Client: The target is the TY-Chap central domain-containing protein from Actinomadura.

Its sequence, possibly a single domain, is: MSRETTVAYVEKILSSYLETDELVRDEEGDIPIRRGSALYYVRVGQREPYRVEVVSSVLSGVEESYELLRELNEINSGIYGIQAYHRKGRVIFSADMLAESLQAEELERACALISGCADKYDDELQAKFGGRKTFEDAE

The starting nanobody is: EVQLVESGGGLVQPGRSLTLSCAASGSISLVYRVGWYRQAPGKQRELVAAILADTTNYADSVKGRFTISRDNAKNSIYLQMNSLRPEDTALYYCARQDAAKDDPIYWGQGTQVTVSS

Consultant: All the structures and outcomes here are computed predictions about the binding interface, not measurements.

Client: The first candidate changes the binder with L52→H in CDR2 and D103→N in CDR3, numbering sequentially along each chain. Is it worth pursuing for binding?

Consultant: No, it is predicted to bind worse. Neither it nor the starting design can be placed reliably on the target, so there are no contacts to explain why. The starting design remains the incumbent, the best so far, on which the next candidate is built.

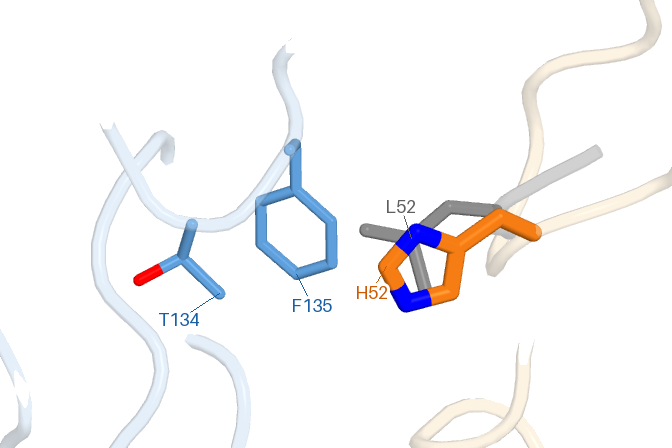
Binder change L52→H near target T134 and F135, with the old side chain gray, the new one orange and target residues blue. Here and below, any dashes link polar atoms that lie close in one sampled model; only those that persist from model to model count as bonds in the text.

Client: Does V31→L, in CDR1, weaken or strengthen the binder's association with the target?

Consultant: It weakens the predicted association. Leucine adds bulk while staying hydrophobic, but the binding geometry is uncertain both before and after, so the cause is unclear. The incumbent keeps V31.

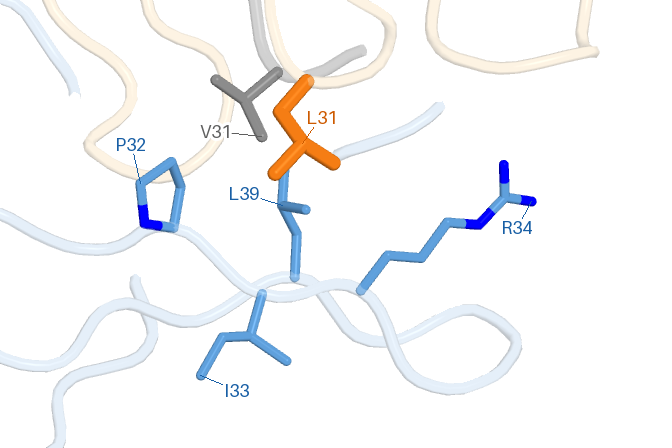
Binder change V31→L with target P32, I33, R34 and L39.

Client: Do L30→I in CDR1 and A100→L in CDR3 together make this a weaker binder?

Consultant: No, a stronger one in the predictions, and a well-defined complex now emerges. Binder I30 rests against target P32 and L39, while binder L100 nestles among target L39, Y40, Y41 and S57. Leucine plausibly covers this largely hydrophobic strand surface better than a small alanine can, though neither change can take the credit alone. This candidate becomes the incumbent.

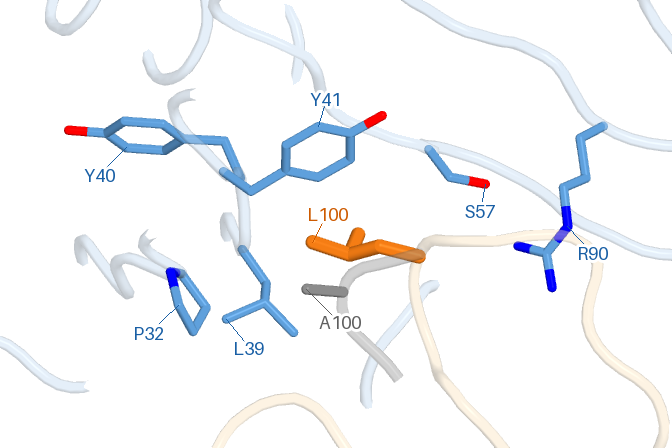
Binder change A100→L with target L39, Y40, Y41 and S57.

Client: How would you characterise the impact of A53→P in CDR2, with K101→N in CDR3, on the bound state?

Consultant: The modelled bound state is greatly destabilised. In the incumbent, binder K101 forms salt bridges with target D26, E28 and D30, lies against Y41 and makes a backbone hydrogen bond to R90. Binder A53 only grazes target R34 and F135. The candidate has no dependable placement. Asparagine lacks the charge for that acidic cluster, and proline may distort CDR2, so either could be responsible. Both are dropped.

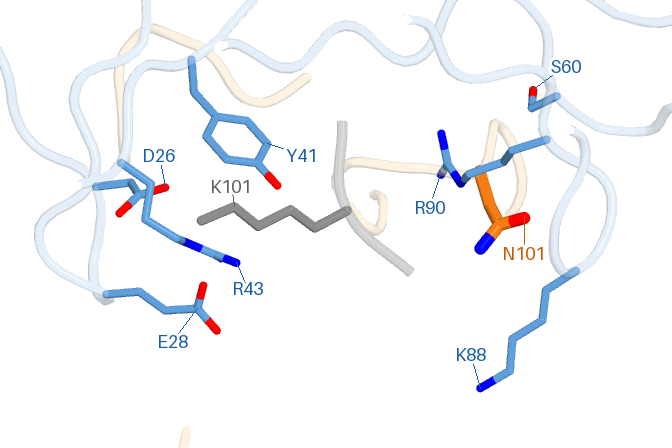
Binder change K101→N, overlaid on the incumbent's pose, with target D26, E28, Y41 and R43.

Client: Is the candidate with L52→D, in CDR2, worth pursuing?

Consultant: No, its computed binding is far worse. Binder L52 sits against target L39, T134 and F135, and with aspartate no convincing complex forms. Burying a charge beside leucine and phenylalanine is costly, which suggests this patch needs a hydrophobic partner. L52 stays.

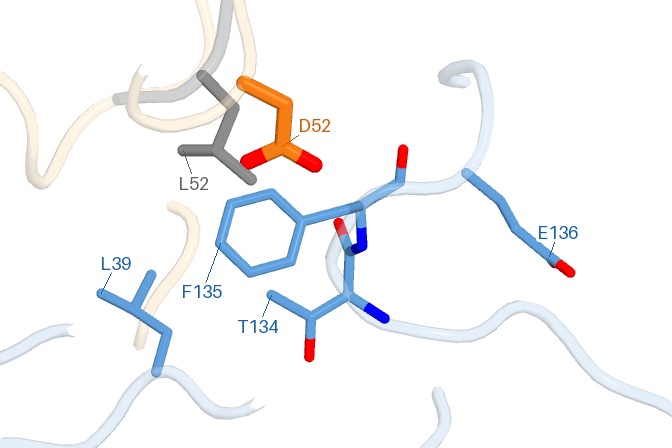
Binder change L52→D, overlaid on the incumbent's pose, with target L39, T134 and F135.

Client: Does pairing S29→N in CDR1 with L100→V in CDR3 weaken or strengthen the association?

Consultant: It is predicted to weaken it severely. Binder S29 only brushes target V24, whereas binder L100 covers the patch around target Y40 and Y41. The candidate's own contacts are unresolved. The shorter valine may fail to fill that patch, but this pair cannot separate the two effects. The incumbent stands.

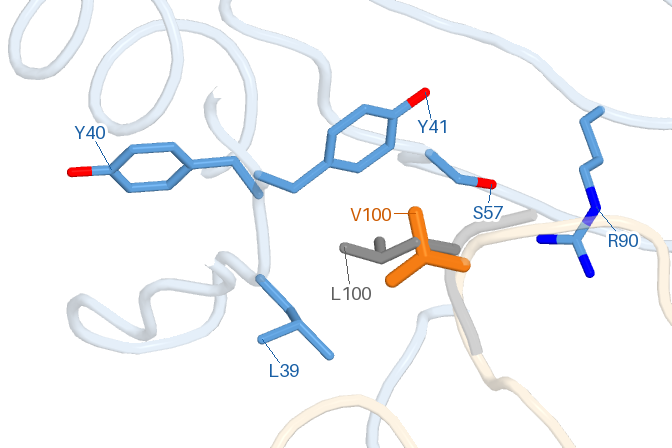
Binder change L100→V with target L39, Y40, Y41 and S57.

Client: Does S29→D on its own make this a weaker binder?

Consultant: Yes, it is expected to be weaker. The light touch of binder S29 on target V24 gives way to an uncertain arrangement. The same target loop carries D26, E27 and E28, so an added negative charge may be repelled. The change is not kept.

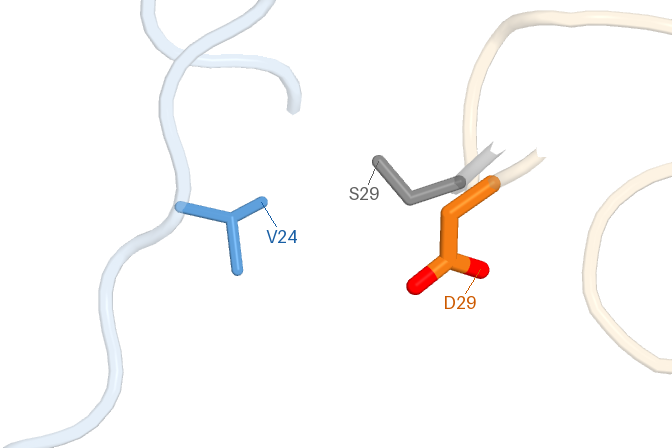
Binder change S29→D beside target V24.

Client: What is the impact on the bound state of R33→I in CDR1 with A99→Q in CDR3?

Consultant: The predicted bound state is strongly destabilised. Binder R33 hydrogen-bonds to the backbone of target T134 and leans on A138, while binder A99 makes a backbone hydrogen bond to target R90. With both changed, the nanobody finds no clear position. Isoleucine cannot supply arginine's side-chain hydrogen bond, and glutamine might crowd CDR3, but their shares of the loss are unknown. Neither goes forward.

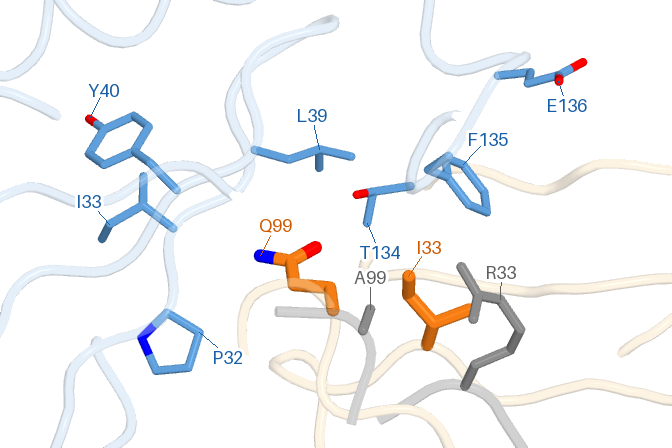
Binder changes R33→I and A99→Q with target L39, Y40, T134 and F135.

Client: Is S27→D, in CDR1, worth pursuing for binding?

Consultant: No, it is modelled as binding far worse. Binder S27 lies against target E27 and makes a backbone hydrogen bond to it. Aspartate would put one carboxylate beside another, a likely reason the candidate has no reliable fit. The incumbent keeps its serine.

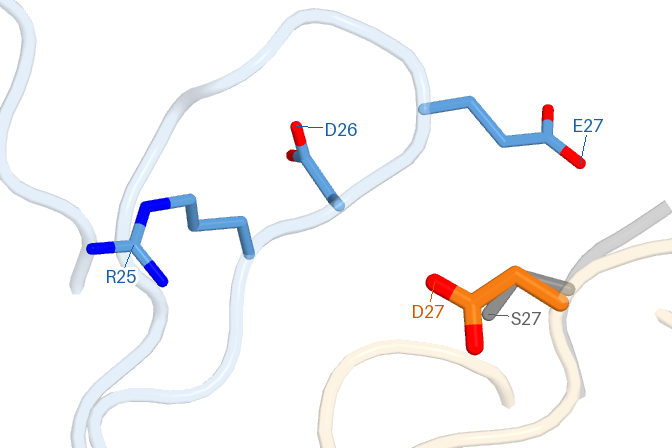
Binder change S27→D with target R25, D26 and E27.

Client: Do V31→A in CDR1 and A53→S in CDR2 weaken or strengthen the association?

Consultant: They strengthen the predicted association greatly. Binder A31 still touches target P32, as valine does. Binder S53 turns a glancing contact with target R34 into a hydrogen bond and close packing, and binder I30 now reaches that arginine too. The hydroxyl offers a polar partner, and the smaller alanine may let CDR1 settle closer, although neither effect is isolated. Both changes enter the incumbent.

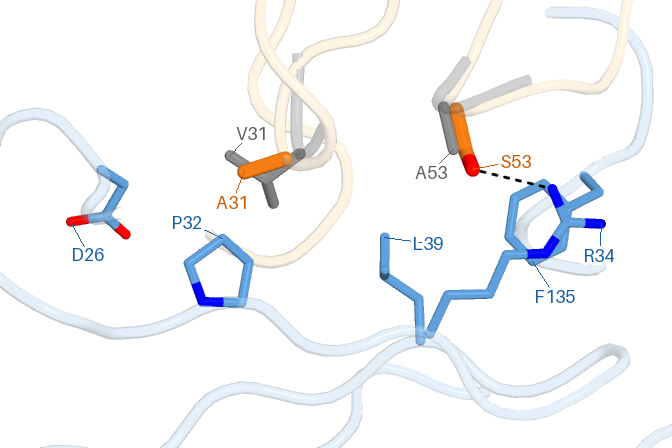
Binder changes V31→A and A53→S with target P32, R34 and F135.

Client: Does D98→R, in CDR3, make this a weaker binder?

Consultant: Yes, far weaker by prediction. Binder D98 sits near the like charge of target D26, and arginine replaces that with salt bridges to target D26 and E28. Elsewhere, however, binder S27 loses its packing against target E27, binder A99 its backbone hydrogen bond to target R90, and binder D102 its contact with target K88. Accommodating the long side chain seems to cost more than the new bridges return, so the incumbent stands.

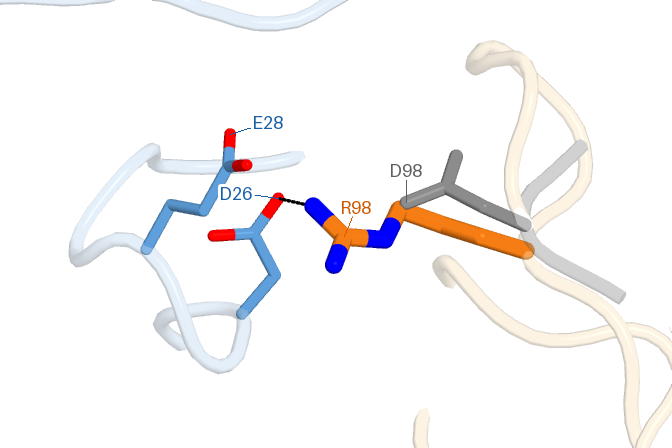
Binder change D98→R with target D26 and E28.

Client: How would you characterise the impact of A31→Y, in CDR1, on the bound state?

Consultant: The computed bound state is heavily destabilised. Binder A31 tucks against target P32, and with tyrosine there is no trustworthy complex. Since leucine also fares poorly here in the starting design, the likely explanation is limited room. A31 stays.

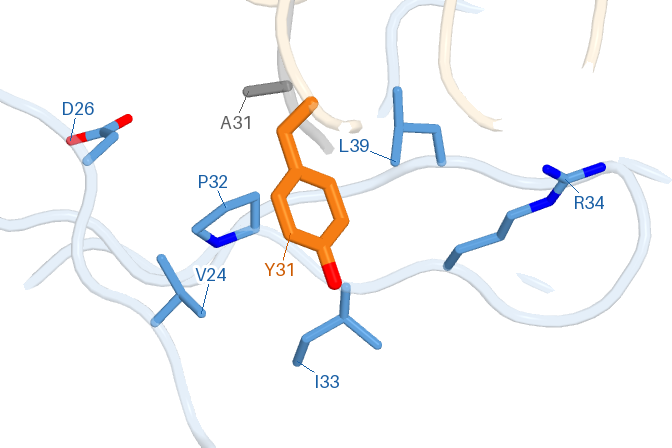
Binder change A31→Y with target V24, D26, P32 and R34.

Client: Is the candidate with I30→M in CDR1 and K101→M in CDR3 worth pursuing?

Consultant: No, its predicted binding is far worse. In the incumbent, binder I30 contacts target V24, P32, I33, R34 and L39, and binder K101 engages the acidic cluster. The candidate cannot be positioned with confidence. Methionine gives up a branched shape at one site and a positive charge at the other, and either loss could matter. Neither change is kept.

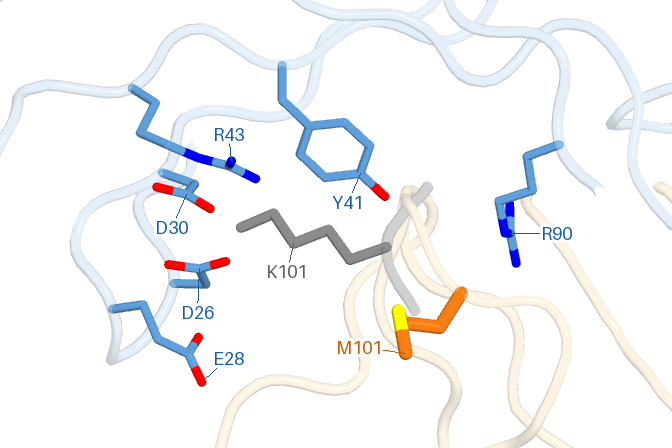
Binder change K101→M with target D26, E28, D30 and Y41.

Client: Does K101→V alone weaken or strengthen the association?

Consultant: It sharply weakens the modelled association. No settled arrangement remains, and here the loss belongs to binder position 101 alone. Short, nonpolar valine cannot replace lysine's salt bridges to target D26, E28 and D30, which apparently outweigh any repulsion from nearby target R43. K101 stays.

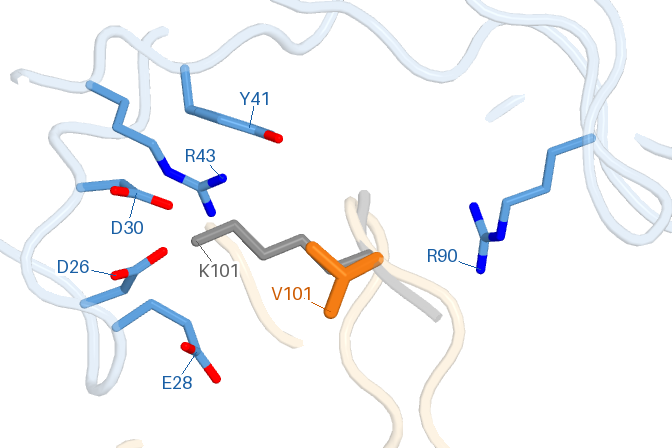
Binder change K101→V with target D26, E28, D30 and R43.

Client: Does S29→N by itself make this a weaker binder?

Consultant: No, it is predicted to be a stronger one. Where serine only skims target V24, binder N29 packs against it and hydrogen-bonds to the backbone of target R25, although binder I30 loses its own contact with V24. The neutral amide seems to add reach without aspartate's charge. This also points to L100→V as the problem in the earlier pair, with the caveat that the incumbent has since changed. N29 is carried forward.

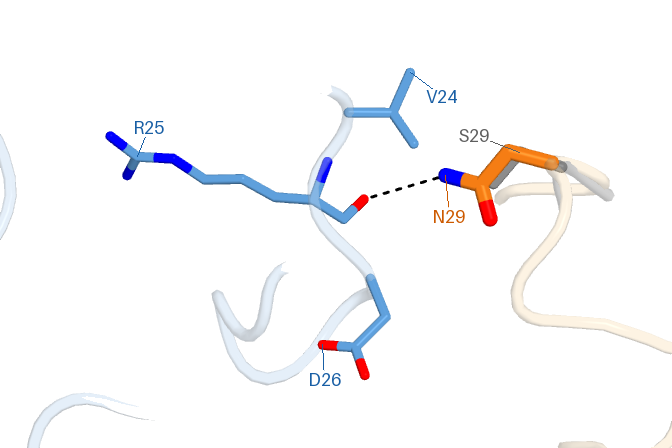
Binder change S29→N with target V24, R25 and D26.

Client: What does D98→H, in CDR3, do to the bound state?

Consultant: The predicted bound state is stabilised. Binder H98 hydrogen-bonds to target D26 and rests against it, replacing a pairing of like charges. Arginine also removes that repulsion, so histidine's advantage is probably that it fits without disrupting other contacts. This candidate is the new incumbent.

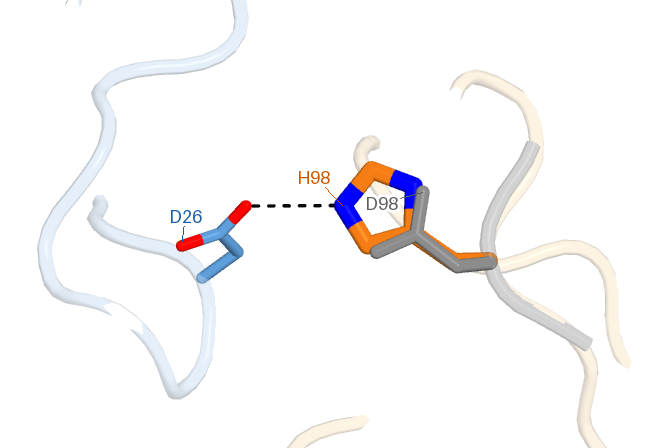
Binder change D98→H beside target D26.

Client: Is K101→H worth pursuing for binding?

Consultant: No, it is expected to bind worse. Binder H101 keeps the contact with target Y41 and the backbone hydrogen bond to R90, and it hydrogen-bonds to target D30 and R43. But the salt bridges are gone, and a shorter, mostly neutral side chain appears to be only a partial substitute. The incumbent keeps lysine.

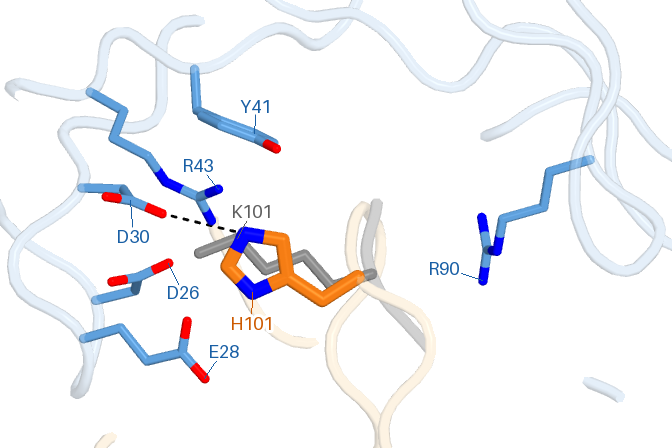
Binder change K101→H with target D26, E28, D30, Y41 and R43.

Client: Which design is the best overall?

Consultant: The incumbent carrying S29→N, L30→I, V31→A, A53→S, D98→H and A100→L. Its predicted binding is far better than the starting design's, and its interface is modelled with confidence.

Its sequence is: EVQLVESGGGLVQPGRSLTLSCAASGSINIAYRVGWYRQAPGKQRELVAAILSDTTNYADSVKGRFTISRDNAKNSIYLQMNSLRPEDTALYYCARQHALKDDPIYWGQGTQVTVSS

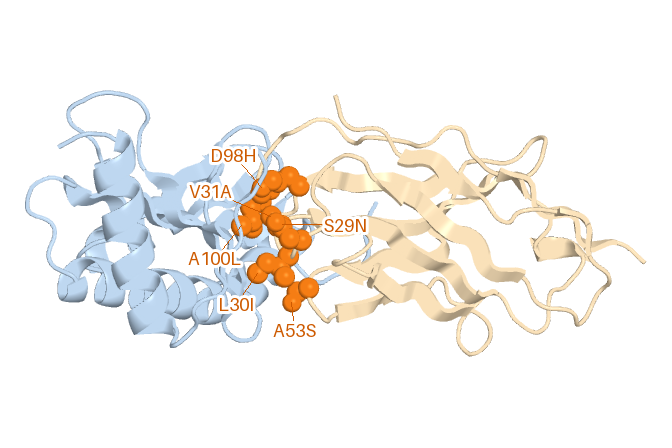
The whole final complex, with the target pale blue, the binder pale orange and side chains that differ from the start as orange spheres.

Client: What does this target want from a binder?

Consultant: Along the target's acidic loop, the predictions favor well-fitted positive or neutral polar side chains. Binder K101 bridges target D26, E28 and D30, and binder R96, never varied here, pairs with target E27. Binder H98, N29 and S27 add hydrogen bonds along the same loop.

On the target's strands, they favor hydrophobic packing: binder L100 against target L39, Y40 and Y41, binder I30 and a small A31 against target P32, and binder L52 between target L39 and the loop residue F135. Around these, binder S53 hydrogen-bonds to target R34 and binder R33 to the backbone of target T134, though the evidence for binder positions 30, 33, 53 and 100 comes only from paired changes.

In the binder, the predictions argue against aspartate at 27, 29 or 52, bulk at 31, and giving up lysine at 101. They also disfavor arginine at 98, where attractive new salt bridges come at the expense of contacts elsewhere.